User: I have an antibody Fv designed against a bacterial DUF1499 domain-containing protein. How does it sit?

Target: MYIGNSKVPDHLGVVDGRLAPLPDSPNAVSSQTDNPEKRVEPLPILGDKVNSMEKIKQAILAYGGSTIVNEREEYIHVVFSTPRMKYKDDVEFYIDEANQVIHIRSASRVGHSDLGLNRKRYEELKGLYMQ

Starting design: VH: DVQLQESGPSLVKPSQTLSLTCSVTGDSISKLALSWIRKFPGNRLEYMGYVLSHGYTRYNPSLKSRISITRDTSKNQYYLDLNSVTTEDTATYYCANLKGTYWGQGTLVTVSA VL: DIVLTQSPATLSVTPGNSVSLSCRASQSIDIFLHWYQQKSHESPRLLIKYASTLESGIPSRFSGSGSGTDFTLSINSVETEDFGMYFCQQMFGPLRTFGGGTKLEIK

Co-folded model of the target and the binder:
């Protein structure tokens, strides 16, 4: 359990315009899942891809408790530490210019419930991004 | 390179509003996020709040009813207003980017009758 | 409230010797701690980010270590320009807080 929590998942990223499927964890969220209980709305692009990425990074920095693991022109992978310290949550943003949205995936590395933290954090990040 | 500079009055009377400006050169504030921080006599630092590049603000709860951080993108300036000041608000006030990599030189504001 | 306690309050050192400054958090903050230096009449200068990452342009004699609640800033072979105040700052939560500082002074 603890070893899995510290290990970066190797299945993350974008394949054919899609972020990875969600784990069975009850609190994971994605804008690309078919499961309505785990679905969240994607973010709008603000201005262009470059401006949107900068605003995503600014929101991440303002939220606190995170490090950026991988960053590309249209993709960013961020790791958040939870209040309990033992758990890491992987958050990914993918800018889909063709559809003019930014997709999100947020999931804990360990499959235990975090009382909806992935959803709560996304809602706050959305507020930091859009407002 | 980005440069930040605070300006405003060095003396404010109790119960008045402390108003400071942070002027930015080297980049547009439409792309920046900015913090206000103050240092009290005795070297204690307090994080006051921030404003993000699109106008979102967050304030230290201890100041929330008194603080306002605003900006004017056409002048490339940020503003700090602190209402109803007391002598305990005497401090050196800094603006800094959210990452903490650029800081203004600071401006001492004394609150005294 | 995340309280950062720095010790010692004052540290006297002869140039050329090495020192370590301590910062302790009231709760675990993982690696989300920065170190700043502030010399007299200057603004703070970021030295170390995320507990151990040296900021660009900072001399390699500075290093940071620790995670969770206990953090250390180390200065190998102190130089005369290193004297001044050192502050830790946490960025684990949205409300950033600072430690009380350590004054590094000439012995």

Model: All structures and outcomes here are model predictions, untested by experiment. Numbering is sequential along each chain; binder residues are marked heavy or light, and unmarked ones are the target's.

Heavy CDR-H2 lies across two helices, one carrying K55, Q58 and A62, the other L128. Heavy CDR-H3 rests on L61. The light chain hydrogen-bonds to the backbone of G65 in a loop, and light D30 forms a salt bridge with K88.

User: Would heavy Y56F help or hurt the interaction?

Model: It is predicted to hurt badly. Heavy Y56 in CDR-H2 lies against L128 and Q131, but with phenylalanine the binder has no reliable placement. The missing hydroxyl had no evident partner, so the contacts leave this unexplained.

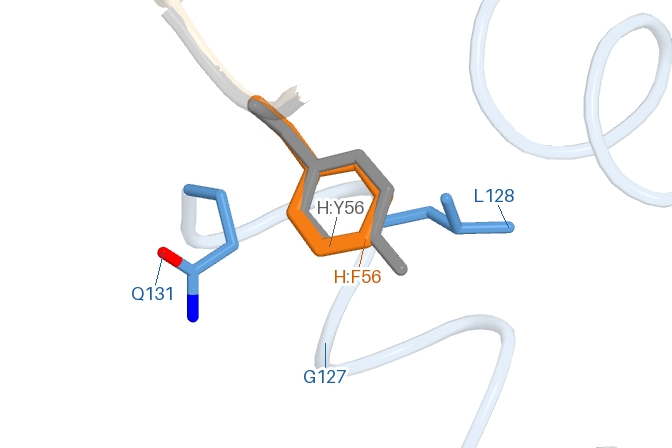
Heavy Y56F near G127, L128 and Q131, with the old side chain gray, the new one orange and target residues blue. Only one of the repeated predictions is pictured each time, with dashes for its possible hydrogen bonds; the text goes by what most predictions agree on, which may be fewer bonds.

User: Do heavy L32D, L52D and G55I make the association less stable?

Model: Yes, much less in the model, which settles on no pose. Heavy L32 and G55 only graze the target, whereas heavy L52 nestles against Q58, A62 and L128. A charge in that largely nonpolar patch is plausibly costly, though this step doesn't isolate it.

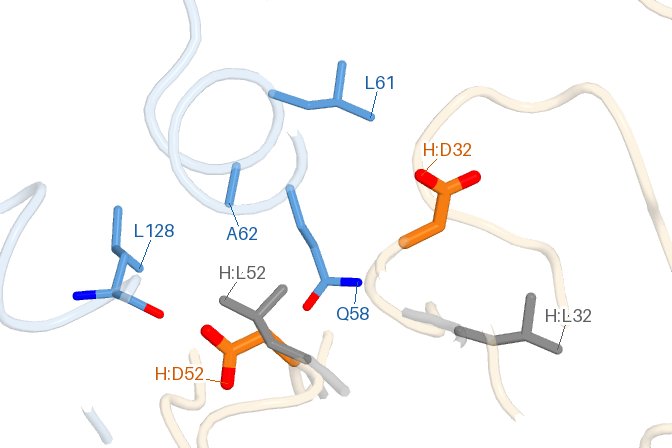
Heavy L52D and L32D, laid onto the earlier pose, near Q58, L61, A62 and L128.

User: Would heavy L32I and H54Y with light M91N count as affinity-maturing?

Model: No, predicted affinity erodes sharply, and the placement becomes uncertain. Heavy H54 hydrogen-bonds to the backbone of L128 and Q131, which a longer tyrosine may be unable to do. Light M91 also holds G65, through its backbone, so the cause stays open.

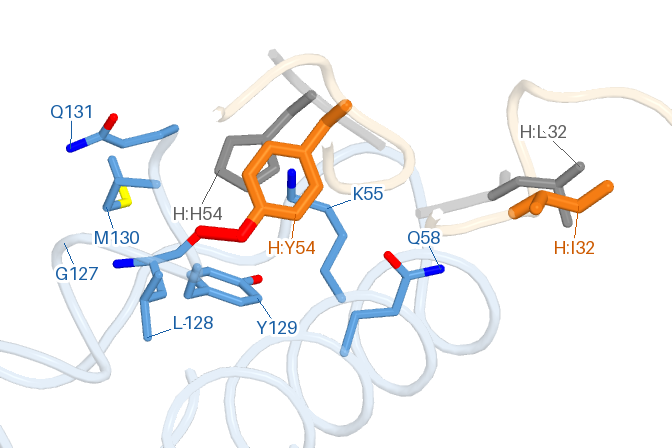
Heavy H54Y and L32I near K55, Q58 and G127 through Q131.

User: I'm thinking about heavy Y50W and Y56V with light D30H. Worth it?

Model: Probably not; binding is predicted to fall steeply, with no dependable pose. The replacements enlarge the ring against A62, remove the ring against L128, and take away the charge paired with K88. Any could matter.

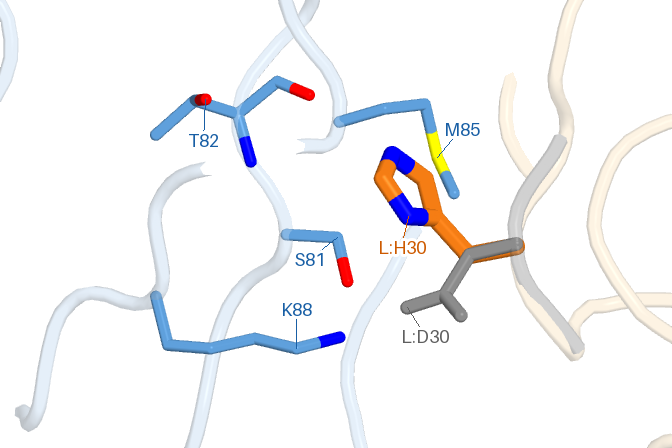
Light D30H, laid onto the earlier pose, near S81, T82, M85 and K88.

User: Rate heavy Y50I and Y56N with light F92W.

Model: Harmful, by prediction. Heavy I50 loses touch with A62, and heavy N56 trades packing on L128 for a hydrogen bond to the G127 backbone. Light W92 keeps its backbone bond to G65 and spreads onto T82. The new contacts apparently don't repay what is lost.

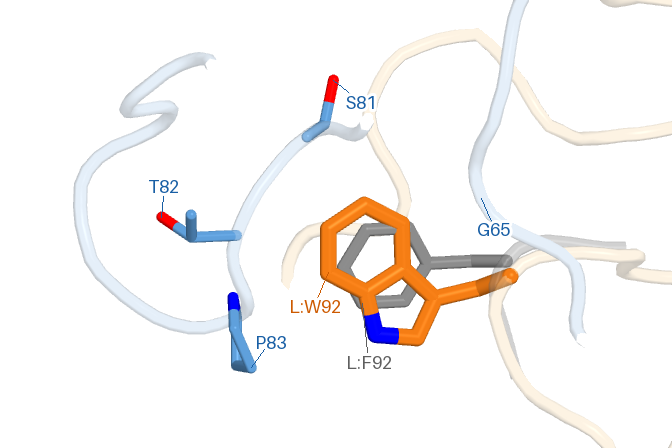
Light F92W near G65, S81, T82 and P83.

User: Tell me if heavy S30W compromises binding.

Model: It doesn't; predicted binding strengthens, making this the current lead. Heavy S30 in CDR-H1 brushes K55, and tryptophan finds no lasting contact. The effect may be indirect: the heavy K31 backbone now bonds to Q58 and light F92 settles against G65, although heavy L52 leaves Q58.

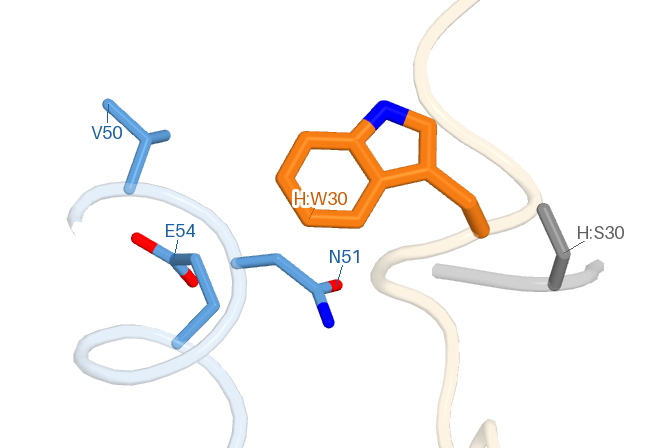
Heavy S30W near V50, N51 and E54.

User: Would heavy H54N help or hurt?

Model: It hurts greatly in the prediction, leaving no trustworthy pose. In the current lead, heavy H54 sits against K55, Y129 and Q131 and bonds to the L128 backbone. Asparagine can also donate hydrogen bonds, but perhaps offers too little packing here.

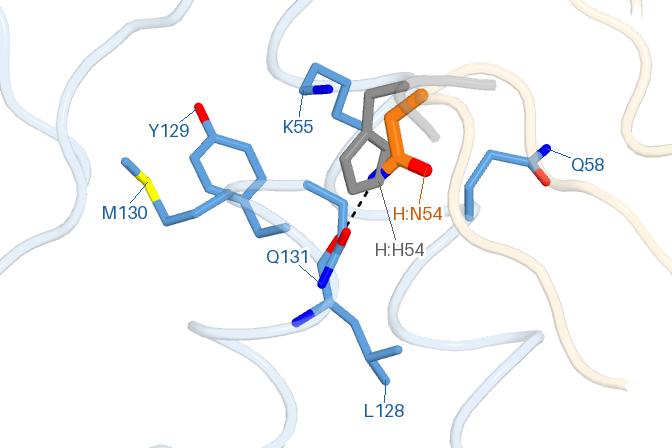
Heavy H54N near K55, Q58 and L128 through Q131.

User: Do heavy H54N and K99E with light F32Y make the association less stable?

Model: No, it is predicted to become more stable, and this becomes the current lead. Heavy N54 bonds to the backbone of L128 and Y129. In CDR-L1, light Y32 keeps ring packing on G65 and S66 and adds hydrogen bonds to T67 and the G65 backbone. Heavy E99 rests on L61 as lysine did. Since heavy H54N alone fares poorly, one or both companions seem to make the difference.

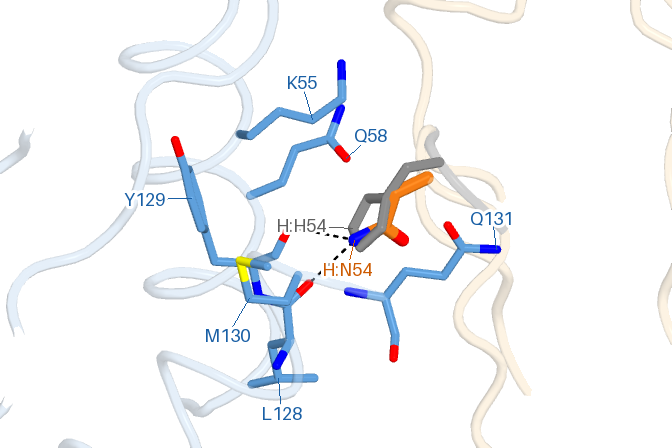
Heavy H54N near K55, Q58 and L128 through Q131.

User: Would heavy W30S and E99K with light M91Q mature affinity?

Model: No, predicted affinity drops heavily, and the binder has no convincing position. Heavy W30 is peripheral, either heavy 99 residue can touch L61, and light M91 bonds through its backbone, so the contacts offer no clear explanation.

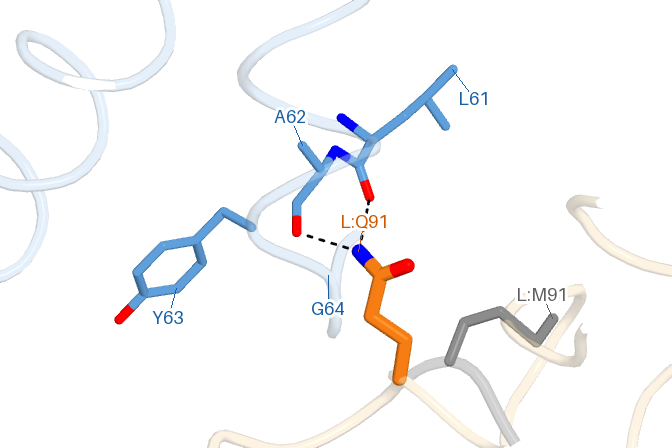
Light M91Q near L61, A62, Y63 and G64.

User: Is heavy N54Y with light I31L and Y32S worth it?

Model: Probably not; a large loss of binding is predicted. Heavy Y54 still touches K55 and Q131 but lacks the backbone bonds. Light S32 bonds to the S66 backbone but gives up the ring's contacts, while light L31 gains packing on T67. The bonds from heavy S53 to K55 and light M91 to G65 also disappear, so both chains seem to loosen.

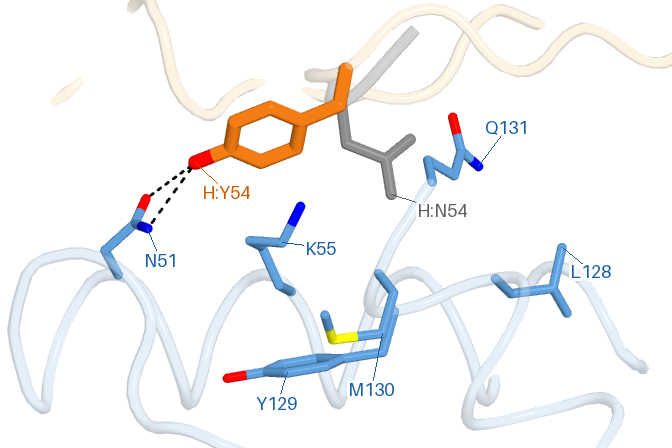
Heavy N54Y near N51, K55 and L128 through Q131.

User: Rate heavy W30S and N54T with light Y32H.

Model: Very harmful, the model suggests, with no secure pose. Branched threonine may not reach the backbone of L128 and Y129, and histidine may fall short of T67, but these effects can't be separated.

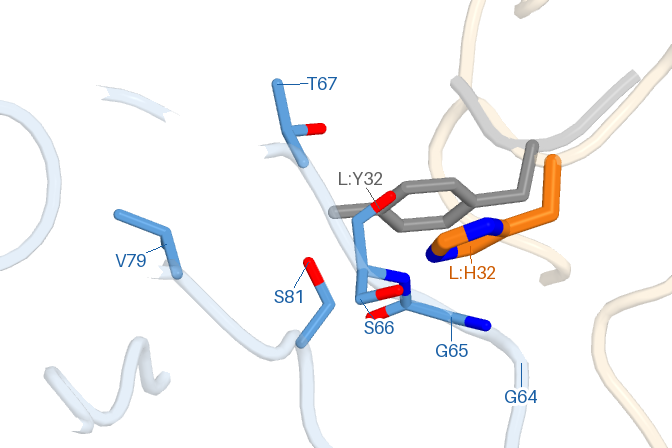
Light Y32H, laid onto the earlier pose, near G64 through T67, V79 and S81.

User: Tell me if heavy N54D compromises binding.

Model: Yes, predicted binding is severely compromised. Aspartate gains a salt bridge with K55 but loses the bonds to L128 and Y129. It has asparagine's shape without the amide hydrogens, so it likely can't satisfy the backbone carbonyls at this helix end. The bonds from heavy S53 to K55 and light Y32 to T67 go too.

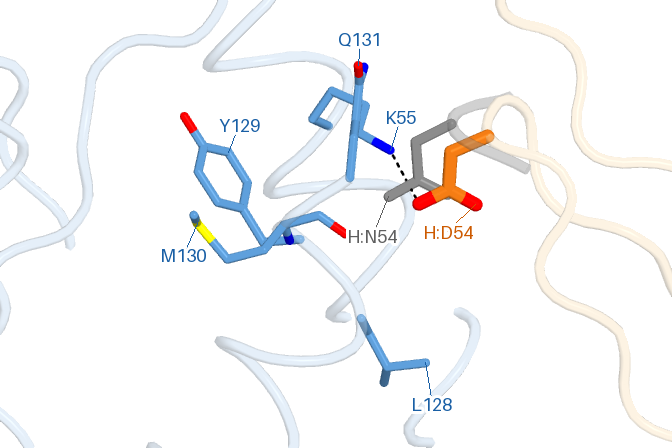
Heavy N54D near K55 and L128 through Q131.

User: Would light Y32G help or hurt?

Model: Hurt, according to the model. Glycine merely skims T67, giving up the packing on G65 and S66 and the hydroxyl's bonds. Light D30 picks up T67, but heavy-chain contacts with L61, A62 and Y129 slip. The ring probably helps seat the whole Fv.

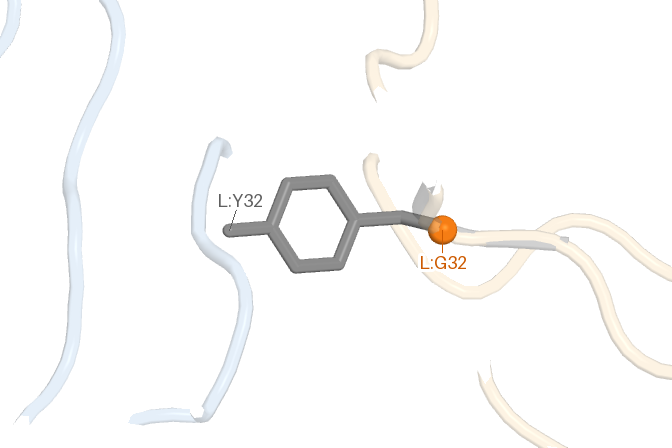
Light Y32G, with the old binder laid onto the new pose and no target residue close enough to draw.

User: Do heavy W30N, L32K and N54S make the association less stable?

Model: Yes, predicted stability falls. Heavy N30 and K32 contribute little contact, like their predecessors. Heavy S54 keeps only its packing on Q131, perhaps being too short for the backbone bonds. Heavy S53 also lets go of K55, and light Y32 loses its bond to T67.

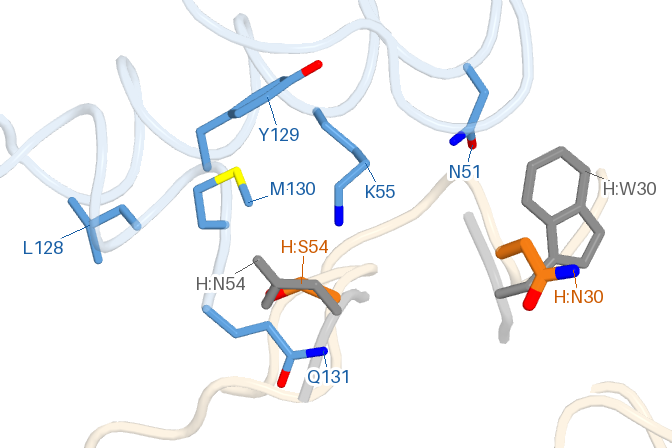
Heavy N54S and W30N near N51, K55 and L128 through Q131.

User: Would heavy W30S with light M91E and G93T mature affinity?

Model: Yes, predicted affinity rises, and this becomes the current lead. In CDR-L3, light E91 keeps the backbone bond to G65 and light T93 just grazes Y63; heavy S30 stays peripheral. The gains lie elsewhere: heavy Y50 bonds to the A62 backbone, heavy L52 regains Q58 and heavy Y56 meets G127. Light Y32 loses its bond to G65, and heavy K31 its bond to Q58. A subtle reseating may be responsible, but no single replacement can be credited.

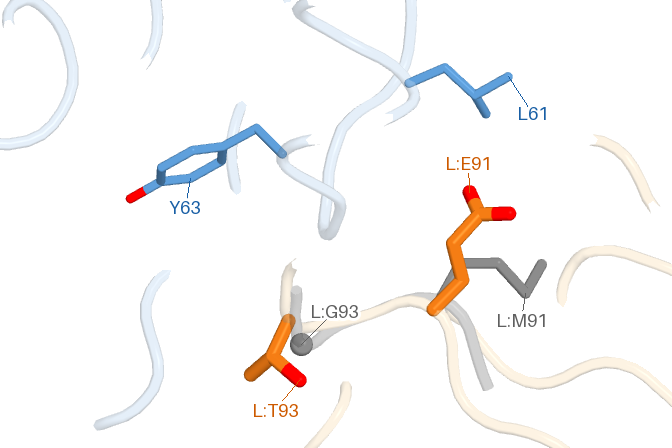
Light M91E and G93T near L61 and Y63.

User: Which design is best overall?

Model: That last one, with a confidently modelled interface and far better predicted binding than the start. It carries heavy H54N and K99E with light F32Y, M91E and G93T.

Final design: VH: DVQLQESGPSLVKPSQTLSLTCSVTGDSISKLALSWIRKFPGNRLEYMGYVLSNGYTRYNPSLKSRISITRDTSKNQYYLDLNSVTTEDTATYYCANLEGTYWGQGTLVTVSA VL: DIVLTQSPATLSVTPGNSVSLSCRASQSIDIYLHWYQQKSHESPRLLIKYASTLESGIPSRFSGSGSGTDFTLSINSVETEDFGMYFCQQEFTPLRTFGGGTKLEIK

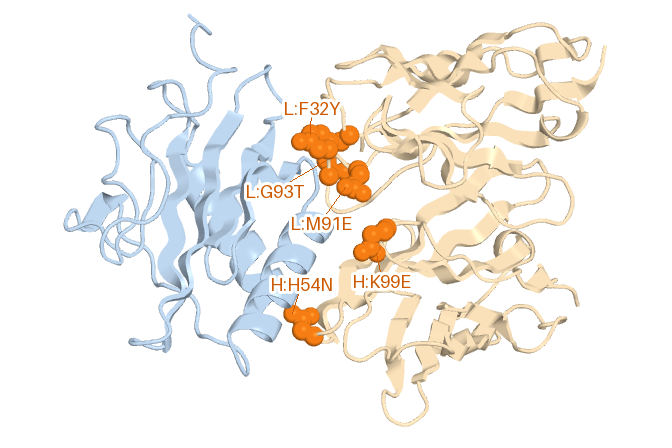
The final complex, target pale blue and binder pale orange, with side chains that differ from the start as orange spheres.

User: So what does this target want?

Model: The predictions favor nonpolar packing on L61, A62 and L128, supplied by heavy Y50, L52, Y56 and L98, with heavy S53 bonding to K55 and Q58. Heavy 54 suits a hydrogen-bond donor that reaches the backbone around L128: histidine, or asparagine alongside heavy E99 and light Y32. On the light side, they favor tyrosine at light 32 against G65 through T67, backbone bonds from light 91 and 92 to G65, and light D30 paired with K88.

They disfavor aspartate at heavy 54 despite its salt bridge, removing the ring at light 32, and even phenylalanine at heavy 56. Tyrosine, threonine or serine at heavy 54 and a charge at heavy 52 also look risky, though those appear only in combinations.